# Shaping a minibinder against a ChrR-like cupin domain

How does a small helical protein grip a surface made mostly of loops? The site on this ChrR-like cupin domain-containing protein from Alphaproteobacteria mixes prolines, glycines and alanines with charged side chains and exposed backbone. A binder has to cover modest nonpolar patches while compensating the polar groups it takes away from water.

Target sequence: MQMDPADSKKVVLDTDALDWQPGPEAGVDIKPLHEFGDEKVMLMRILAGTRIARHRHEAGTELFVLDGTLADEDGTYGKGAWQRQPAGSVHEPFSEQGCVFYVKKGHFV

Starting 75-residue minibinder: SMSEEEQARLLRLQLARTVEEGLAKGRSDEQIVEQLKKHLAYRKELADPENPNFLRALEKVAGEPEAIMAAVAKQ

The two are predicted to dock like this:
Amino acid sequence: MQMDPADSKKVVLDTDALDWQPGPEAGVDIKPLHEFGDEKVMLMRILAGTRIARHRHEAGTELFVLDGTLADEDGTYGKGAWQRQPAGSVHEPFSEQGCVFYVKKGHFV
Amino acid sequence: SMSEEEQARLLRLQLARTVEEGLAKGRSDEQIVEQLKKHLAYRKELADPENPNFLRALEKVAGEPEAIMAAVAKQ
């Protein structure tokens, strides 16, 4: 299955049938779902014990925890937690026991 | 940030999960091999065939399910 790079058609993906692809750091896997302009949408999996380097989100992000637990300097978030971070936010996420979440970046007008 | 040893351990875990999940989904060995190669290529400083630490790490796990797929990475 392929994303629609022109963002002009209905896209339906069975994300369970997709294979995890390498993410930006060791211990991080991704399933890309959508990319158009600056907008990126993916599932992300963080293996237990992985820490993602502190970084700044230029365009903001929204995420929704699907499984396990995601943590940062502000707290710990389990399945069902939704958060939106504005452009310019800085954070250092980690997952002690592993997690999977949906994340959307770059969609702000 | 994580040390090189910790990053190599996590990459090995990612490879093991790739094999397990591919087998569970009924992927062929060739399909699983191609997926493993994507992970190895993406982390080339840890997985470069010219890097002896990666090759040793791979050999140490040769007796596990991913060992089948380590033959994959038959570089």

All structures and binding effects here are inferred by computation, not measured. Each mutant is made from the incumbent, the best design so far, and compared with it.

## The faces of helices 1 and 2

L to P at position 10, in binder helix 1, is predicted to be harmful. Leucine lies against target A26, G27 and T50, whereas proline reaches only A26. Binder M2 and Q7 also lose their packing, and binder Q35 its hydrogen bond to target Q21. Proline lacks a backbone NH and may distort the helix.

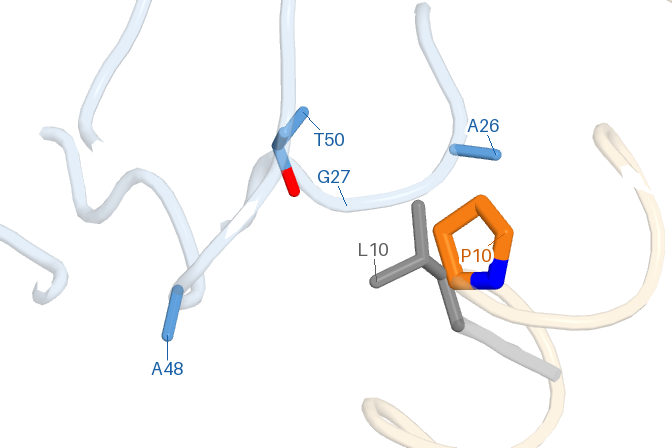
L to P at position 10, with the old side chain in gray, the new one in orange, and target A26, G27, A48 and T50 in blue. Dashes in these pictures mark polar contacts in a single prediction; some don't hold up in repeat predictions, and the text doesn't count them.

H to L at position 39, in helix 2, is expected to hurt badly. Histidine rests on target P22, and with leucine the complex cannot be modelled reliably. A flat ring may suit the proline surface better than a branched chain does.

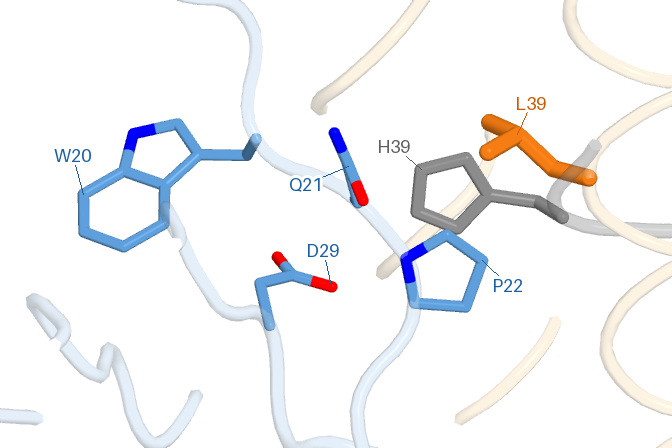
H to L at position 39, beside target W20, Q21, P22 and D29.

With E to W at position 21, in helix 1, predicted affinity decreases sharply. Glutamate forms a salt bridge with target R45, and the mutant has no dependable binding mode. The lost charge, the added bulk or both could be responsible.

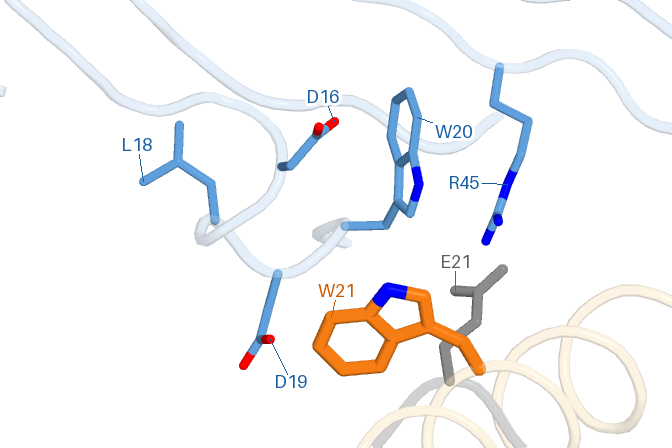
E to W at position 21, near target L18, D19, W20 and R45.

Q to E at position 14, also in helix 1, is predicted to be very harmful. Glutamine hydrogen-bonds to the backbone of target G27 and V28 and to the side chain of target D29. The mutant cannot be placed with confidence. Although similar in shape, glutamate lacks the amide donor and would bring a negative charge up to the aspartate.

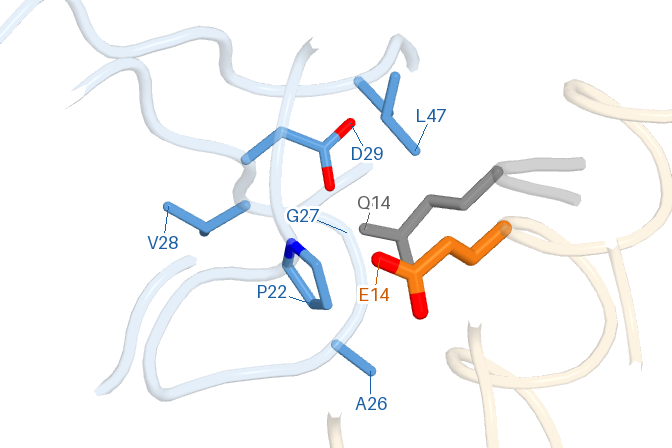
Q to E at position 14, with target G27, V28, D29 and L47.

The mutant with L to K at position 10 is predicted to bind more weakly. Lysine still meets target A26 and G27 and adds a hydrogen bond to the backbone of target A48. However, neither it nor binder M2 now lies against target T50, and the new bond apparently does not repay the lost nonpolar contact.

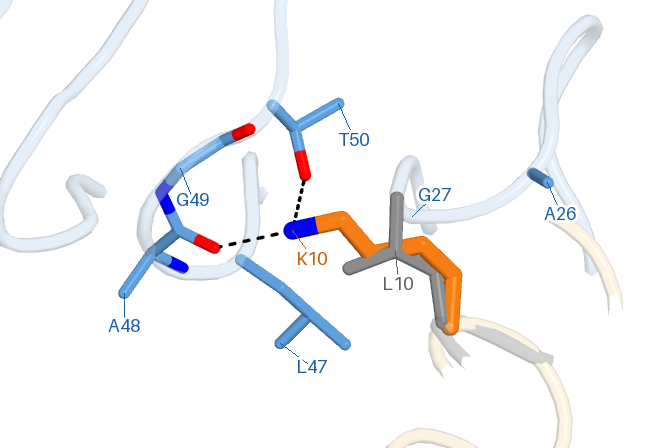
L to K at position 10, facing target A26, G27, A48 and T50.

L to Q at position 10 is also expected to hurt. Glutamine keeps contact with target A26 and G27, and hydrogen-bonds to target T50 and the A48 backbone. Such bonds must compete with water, so leucine's hydrophobic cover is probably worth more here.

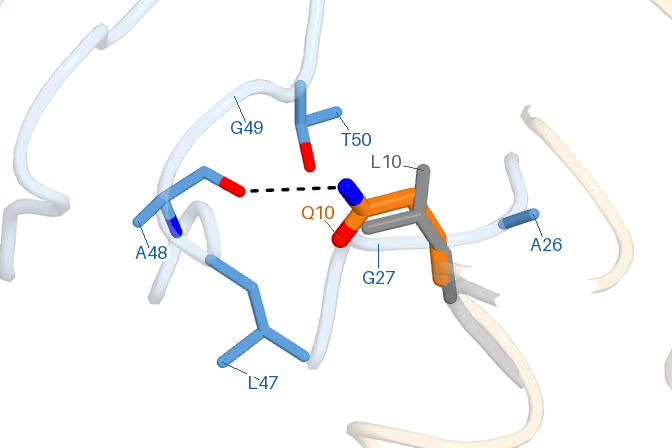
L to Q at position 10, among target A26, G27, A48 and T50.

Combining Q to L at position 14 with R to I at position 43, in helix 2, greatly decreases predicted affinity. Leucine cannot make glutamine's hydrogen bonds, and isoleucine replaces an arginine that bonds to the backbone of target P24 and leans on target E25. No convincing complex emerges, and the effects of the swaps cannot be separated. The starting design remains the incumbent.

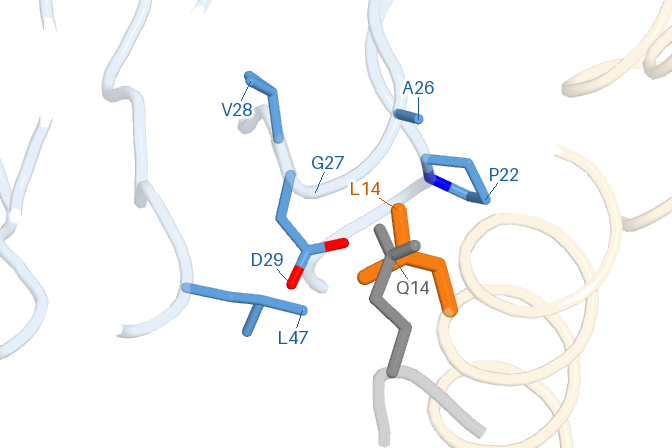
Q to L at position 14, next to target G27, V28 and D29.

## Around target P22 and A26

H to Y at position 39 is predicted to be helpful, and this mutant becomes the incumbent. Tyrosine preserves the ring contact with target P22, extends to target Q21 and D29, and hydrogen-bonds to that aspartate. A longer aromatic side chain tipped with a donor seems well suited to this spot.

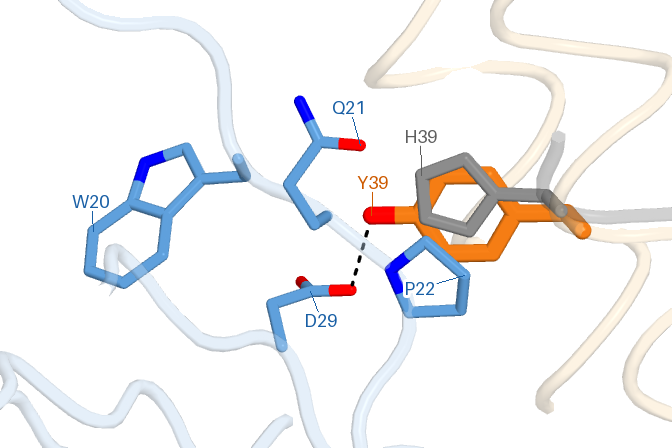
H to Y at position 39, with target Q21, P22 and D29.

Y to T at position 39 is expected to hurt severely. Where tyrosine spans target Q21, P22 and D29, threonine yields no trustworthy complex. It has a hydroxyl but neither the ring nor the reach, which, together with the leucine result, suggests a preference for aromatic side chains.

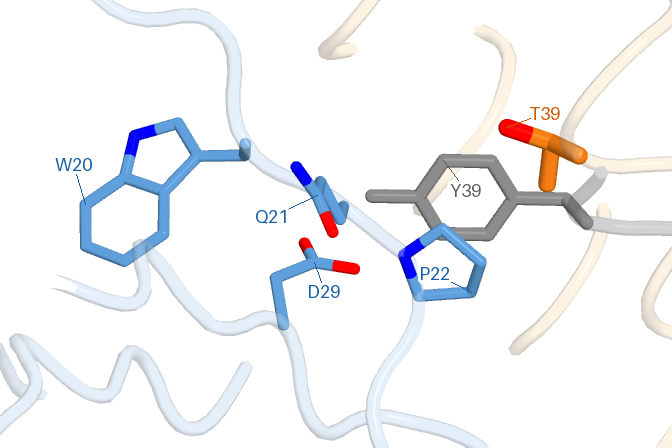
Y to T at position 39, opposite target Q21, P22 and D29.

With Y to H at position 39 and F to M at position 54, in helix 3, predicted affinity increases, and both swaps carry forward. Histidine again contacts only target P22, while flexible methionine reaches target A26, where phenylalanine has no consistent target contact. Binder L11 also meets target A26, and binder R43 gains packing on target P22 and a salt bridge to target D29. Binder L13 and R17 ease away from target L47, and binder K25 loses its bond to the target D16 backbone.

This new incumbent differs from the start only by M54, so its predicted advantage over the start belongs to methionine. Tyrosine at 39 alongside M54 is untested.

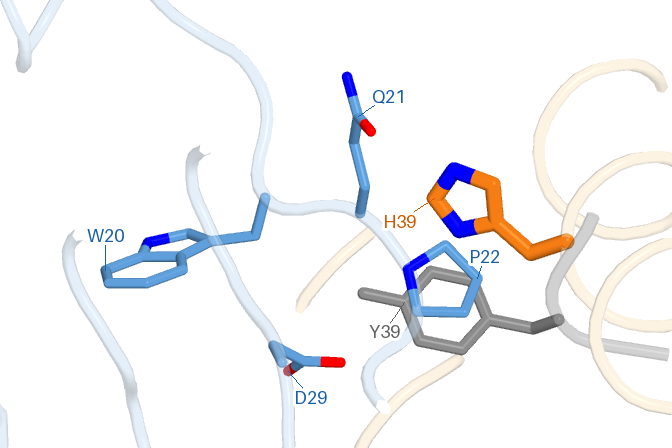
Y to H at position 39, near target W20, Q21, P22 and D29.

Q to W at position 7, in helix 1, is predicted to be strongly harmful. Both side chains touch target A26, and binder R43 now does too. However, binder L10 loses target A26 and G27, and binder M2 loses target T50. The large indole probably crowds its neighbours off the loops.

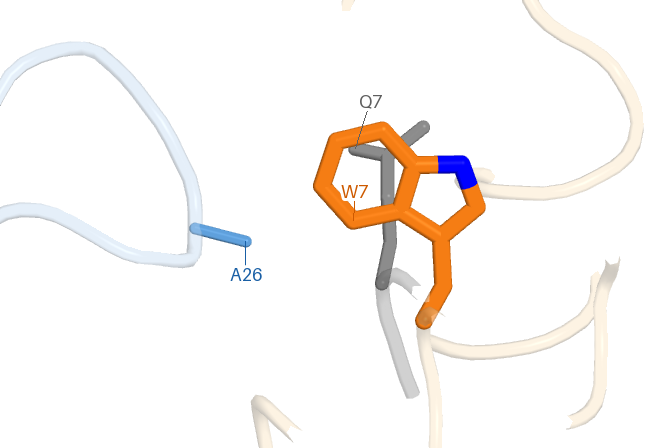
Q to W at position 7, beside target A26.

A mutant with two helix 1 swaps, L to V at position 10 and K to Q at position 25, is predicted to bind more weakly. Valine keeps leucine's partners. Glutamine hydrogen-bonds to target D19, replacing lysine's salt bridge there and its bonds to the target A17 and L18 backbone. Binder R43 also shifts from target P22 and D29 toward P24 and E25. Lost charge pairing is a plausible cause, but neither swap is tested alone.

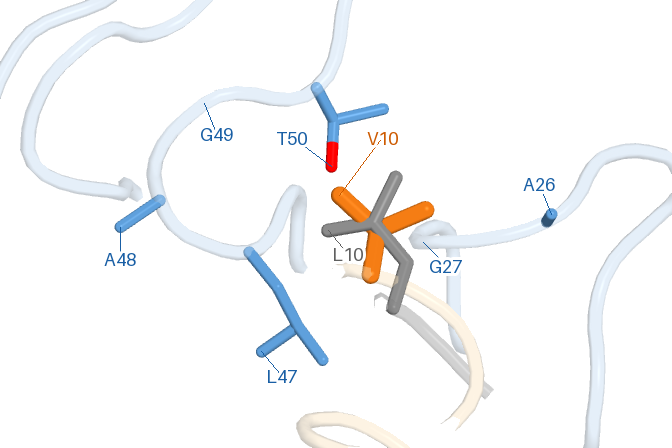
L to V at position 10, with target A26, G27 and T50.

## Along target P22 to D29, and across to L47

R to W at position 43 decreases predicted affinity steeply. In the incumbent, arginine lies on target P22, hydrogen-bonds to the backbone of target G23, E25 and V28, and pairs with target D29. The mutant binds in a different pose, with tryptophan covering target P22 to P24 and bonding to the P22 backbone. A rigid, neutral ring apparently cannot reproduce arginine's polar network.

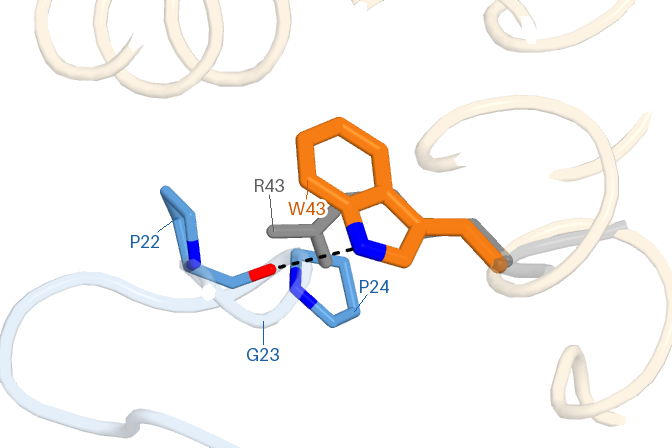
R to W at position 43, with the old binder laid onto the new pose beside target P22, G23 and P24.

R to L at position 43 is predicted to be harmful, though less so than tryptophan. Leucine retains the contact with target P22 but gives up the backbone bonds and the salt bridge. Nonpolar contact seems to supply only part of what arginine offers.

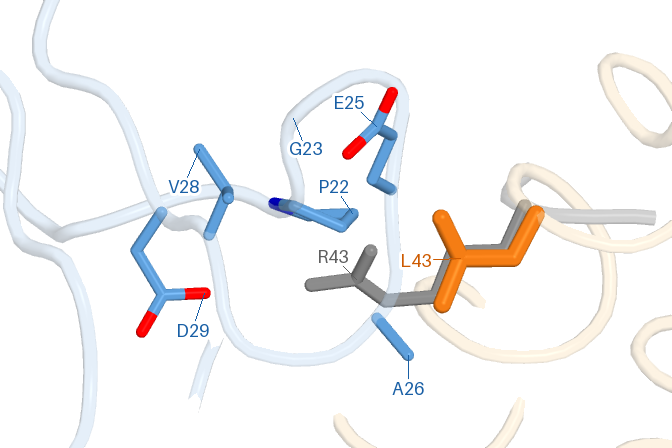
R to L at position 43, near target P22, G23, E25, V28 and D29.

L to F at position 13, in helix 1, is expected to hurt. Leucine only grazes target L47, whereas phenylalanine sits against it. The contacts do not explain this result.

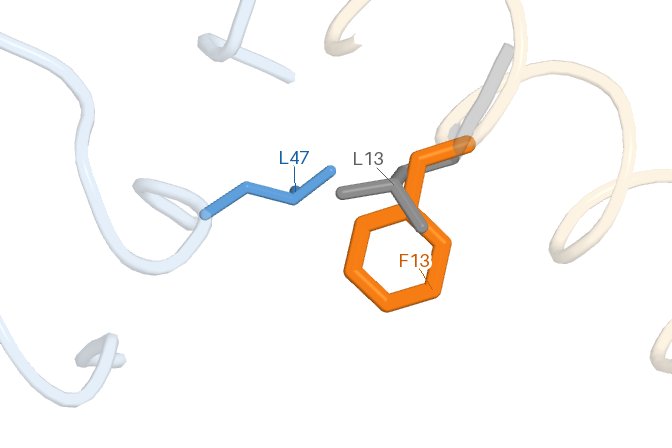
L to F at position 13, next to target L47.

With Q to F at position 14, the binder is predicted to bind much more weakly. The ring lies against target Q21, P22 and D29, but glutamine's hydrogen bonds are gone. Binder R9 and L13 gain contacts at target A48 and L47, while binder M2, Q7 and L11 lose theirs. As with glutamate, the missing amide is a likely cause, perhaps compounded here by bulk.

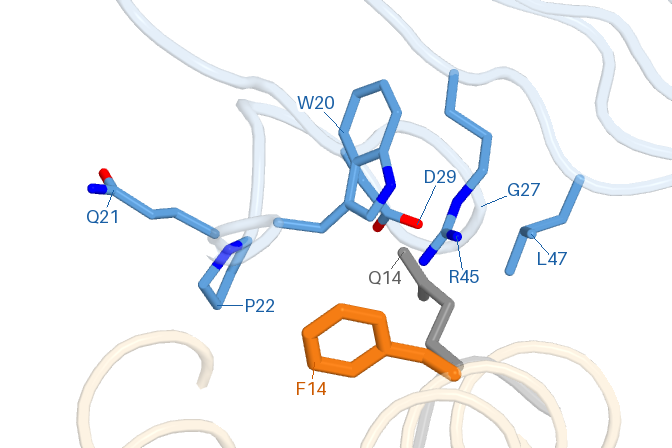
Q to F at position 14, among target Q21, P22, G27, D29 and L47.

## The binder loops and the helix flanks

M to S at position 2 together with R to H at position 27, both in binder loops, is predicted to be very harmful. Methionine covers target T50, and arginine forms a salt bridge with target D19. Serine is much shorter, and histidine is mostly uncharged. The mutant gives no reliable complex, and either swap could be to blame.

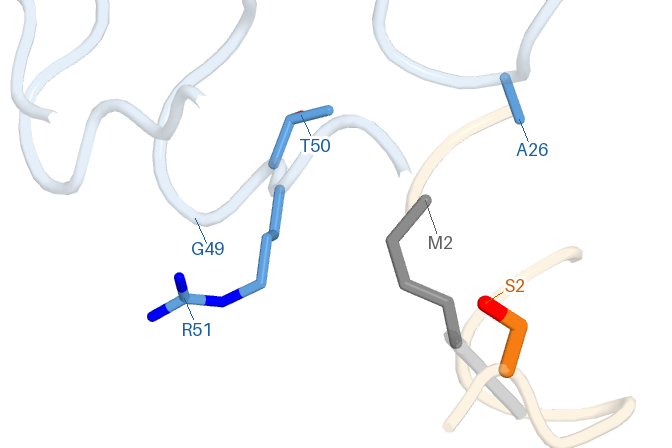
M to S at position 2, with target A26, G49, T50 and R51.

Y to K at position 42, in helix 2, is expected to help, and the mutant becomes the incumbent. Lysine contacts target P22 as tyrosine does, and binder L46 now joins it there, although binder R43 loses its bonds to the target G23 and E25 backbone. The slimmer side chain may leave room for leucine to settle onto the proline.

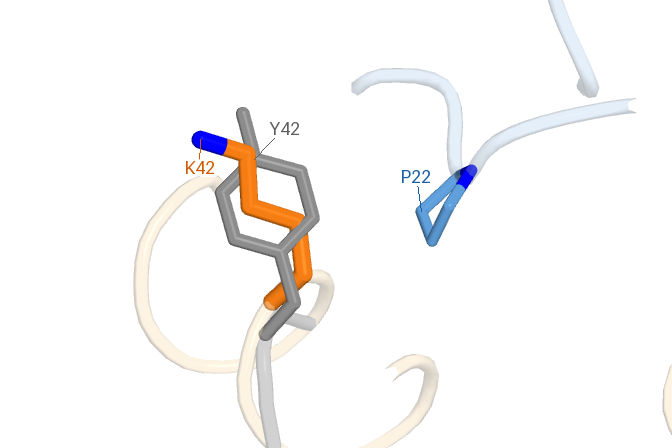
Y to K at position 42, beside target P22.

With R to Q at position 17, in helix 1, predicted affinity decreases greatly. Arginine sits near target R45, so removing its charge might seem to relieve repulsion. Yet glutamine only brushes target R45 and L47, and binder M2 loses contact with target R51. These small changes do not account for so large an effect, and the incumbent stands.

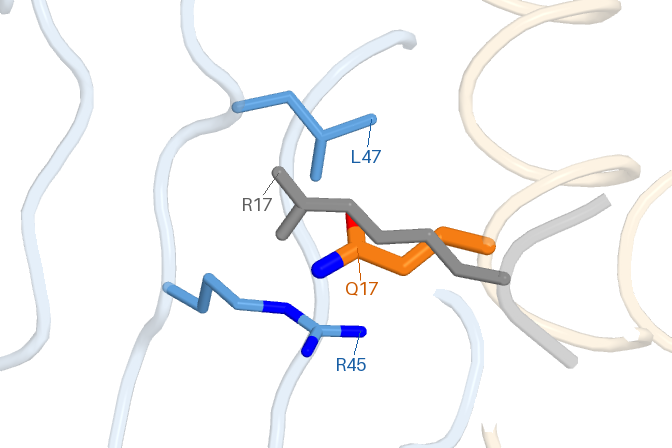
R to Q at position 17, near target R45 and L47.

## The whole interface

The best design carries F to M at position 54 and Y to K at position 42, and is predicted to bind much more tightly than the start.

Final sequence: SMSEEEQARLLRLQLARTVEEGLAKGRSDEQIVEQLKKHLAKRKELADPENPNMLRALEKVAGEPEAIMAAVAKQ

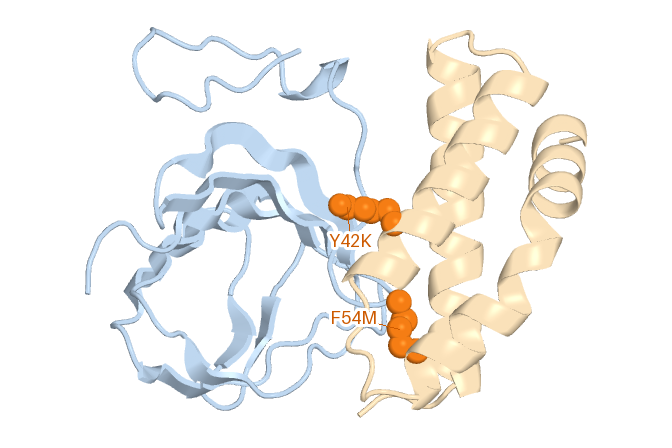
The final complex, with the target in pale blue, the binder in pale orange and the side chains that differ from the start, K42 and M54, as orange spheres.

The predictions favor a polar centre, with glutamine at binder position 14 and arginine at 43 engaging target D29 and the nearby backbone. Around it they favor compact or flexible nonpolar groups: leucine at 10 over target A26, G27 and T50, and methionine at 54 against target A26. Target P22 is best covered by an aromatic ring at 39, either histidine or tyrosine, with lysine rather than tyrosine at 42 beside binder L46.

Among the other charged positions, the predictions favor glutamate at 21 opposite target R45, and arginine at 17 despite its like charge. Positive side chains at 25 and 27 facing target D19, and methionine at 2, also look worth keeping, though that evidence comes only from paired swaps.

They disfavor proline or polar side chains at 10, nonaromatic ones at 39, an acid or a hydrophobe at 14, and large aromatic rings at 7, 13, 21 and 43. On this surface, an added contact is not enough to raise predicted affinity, especially when it displaces the contacts around it.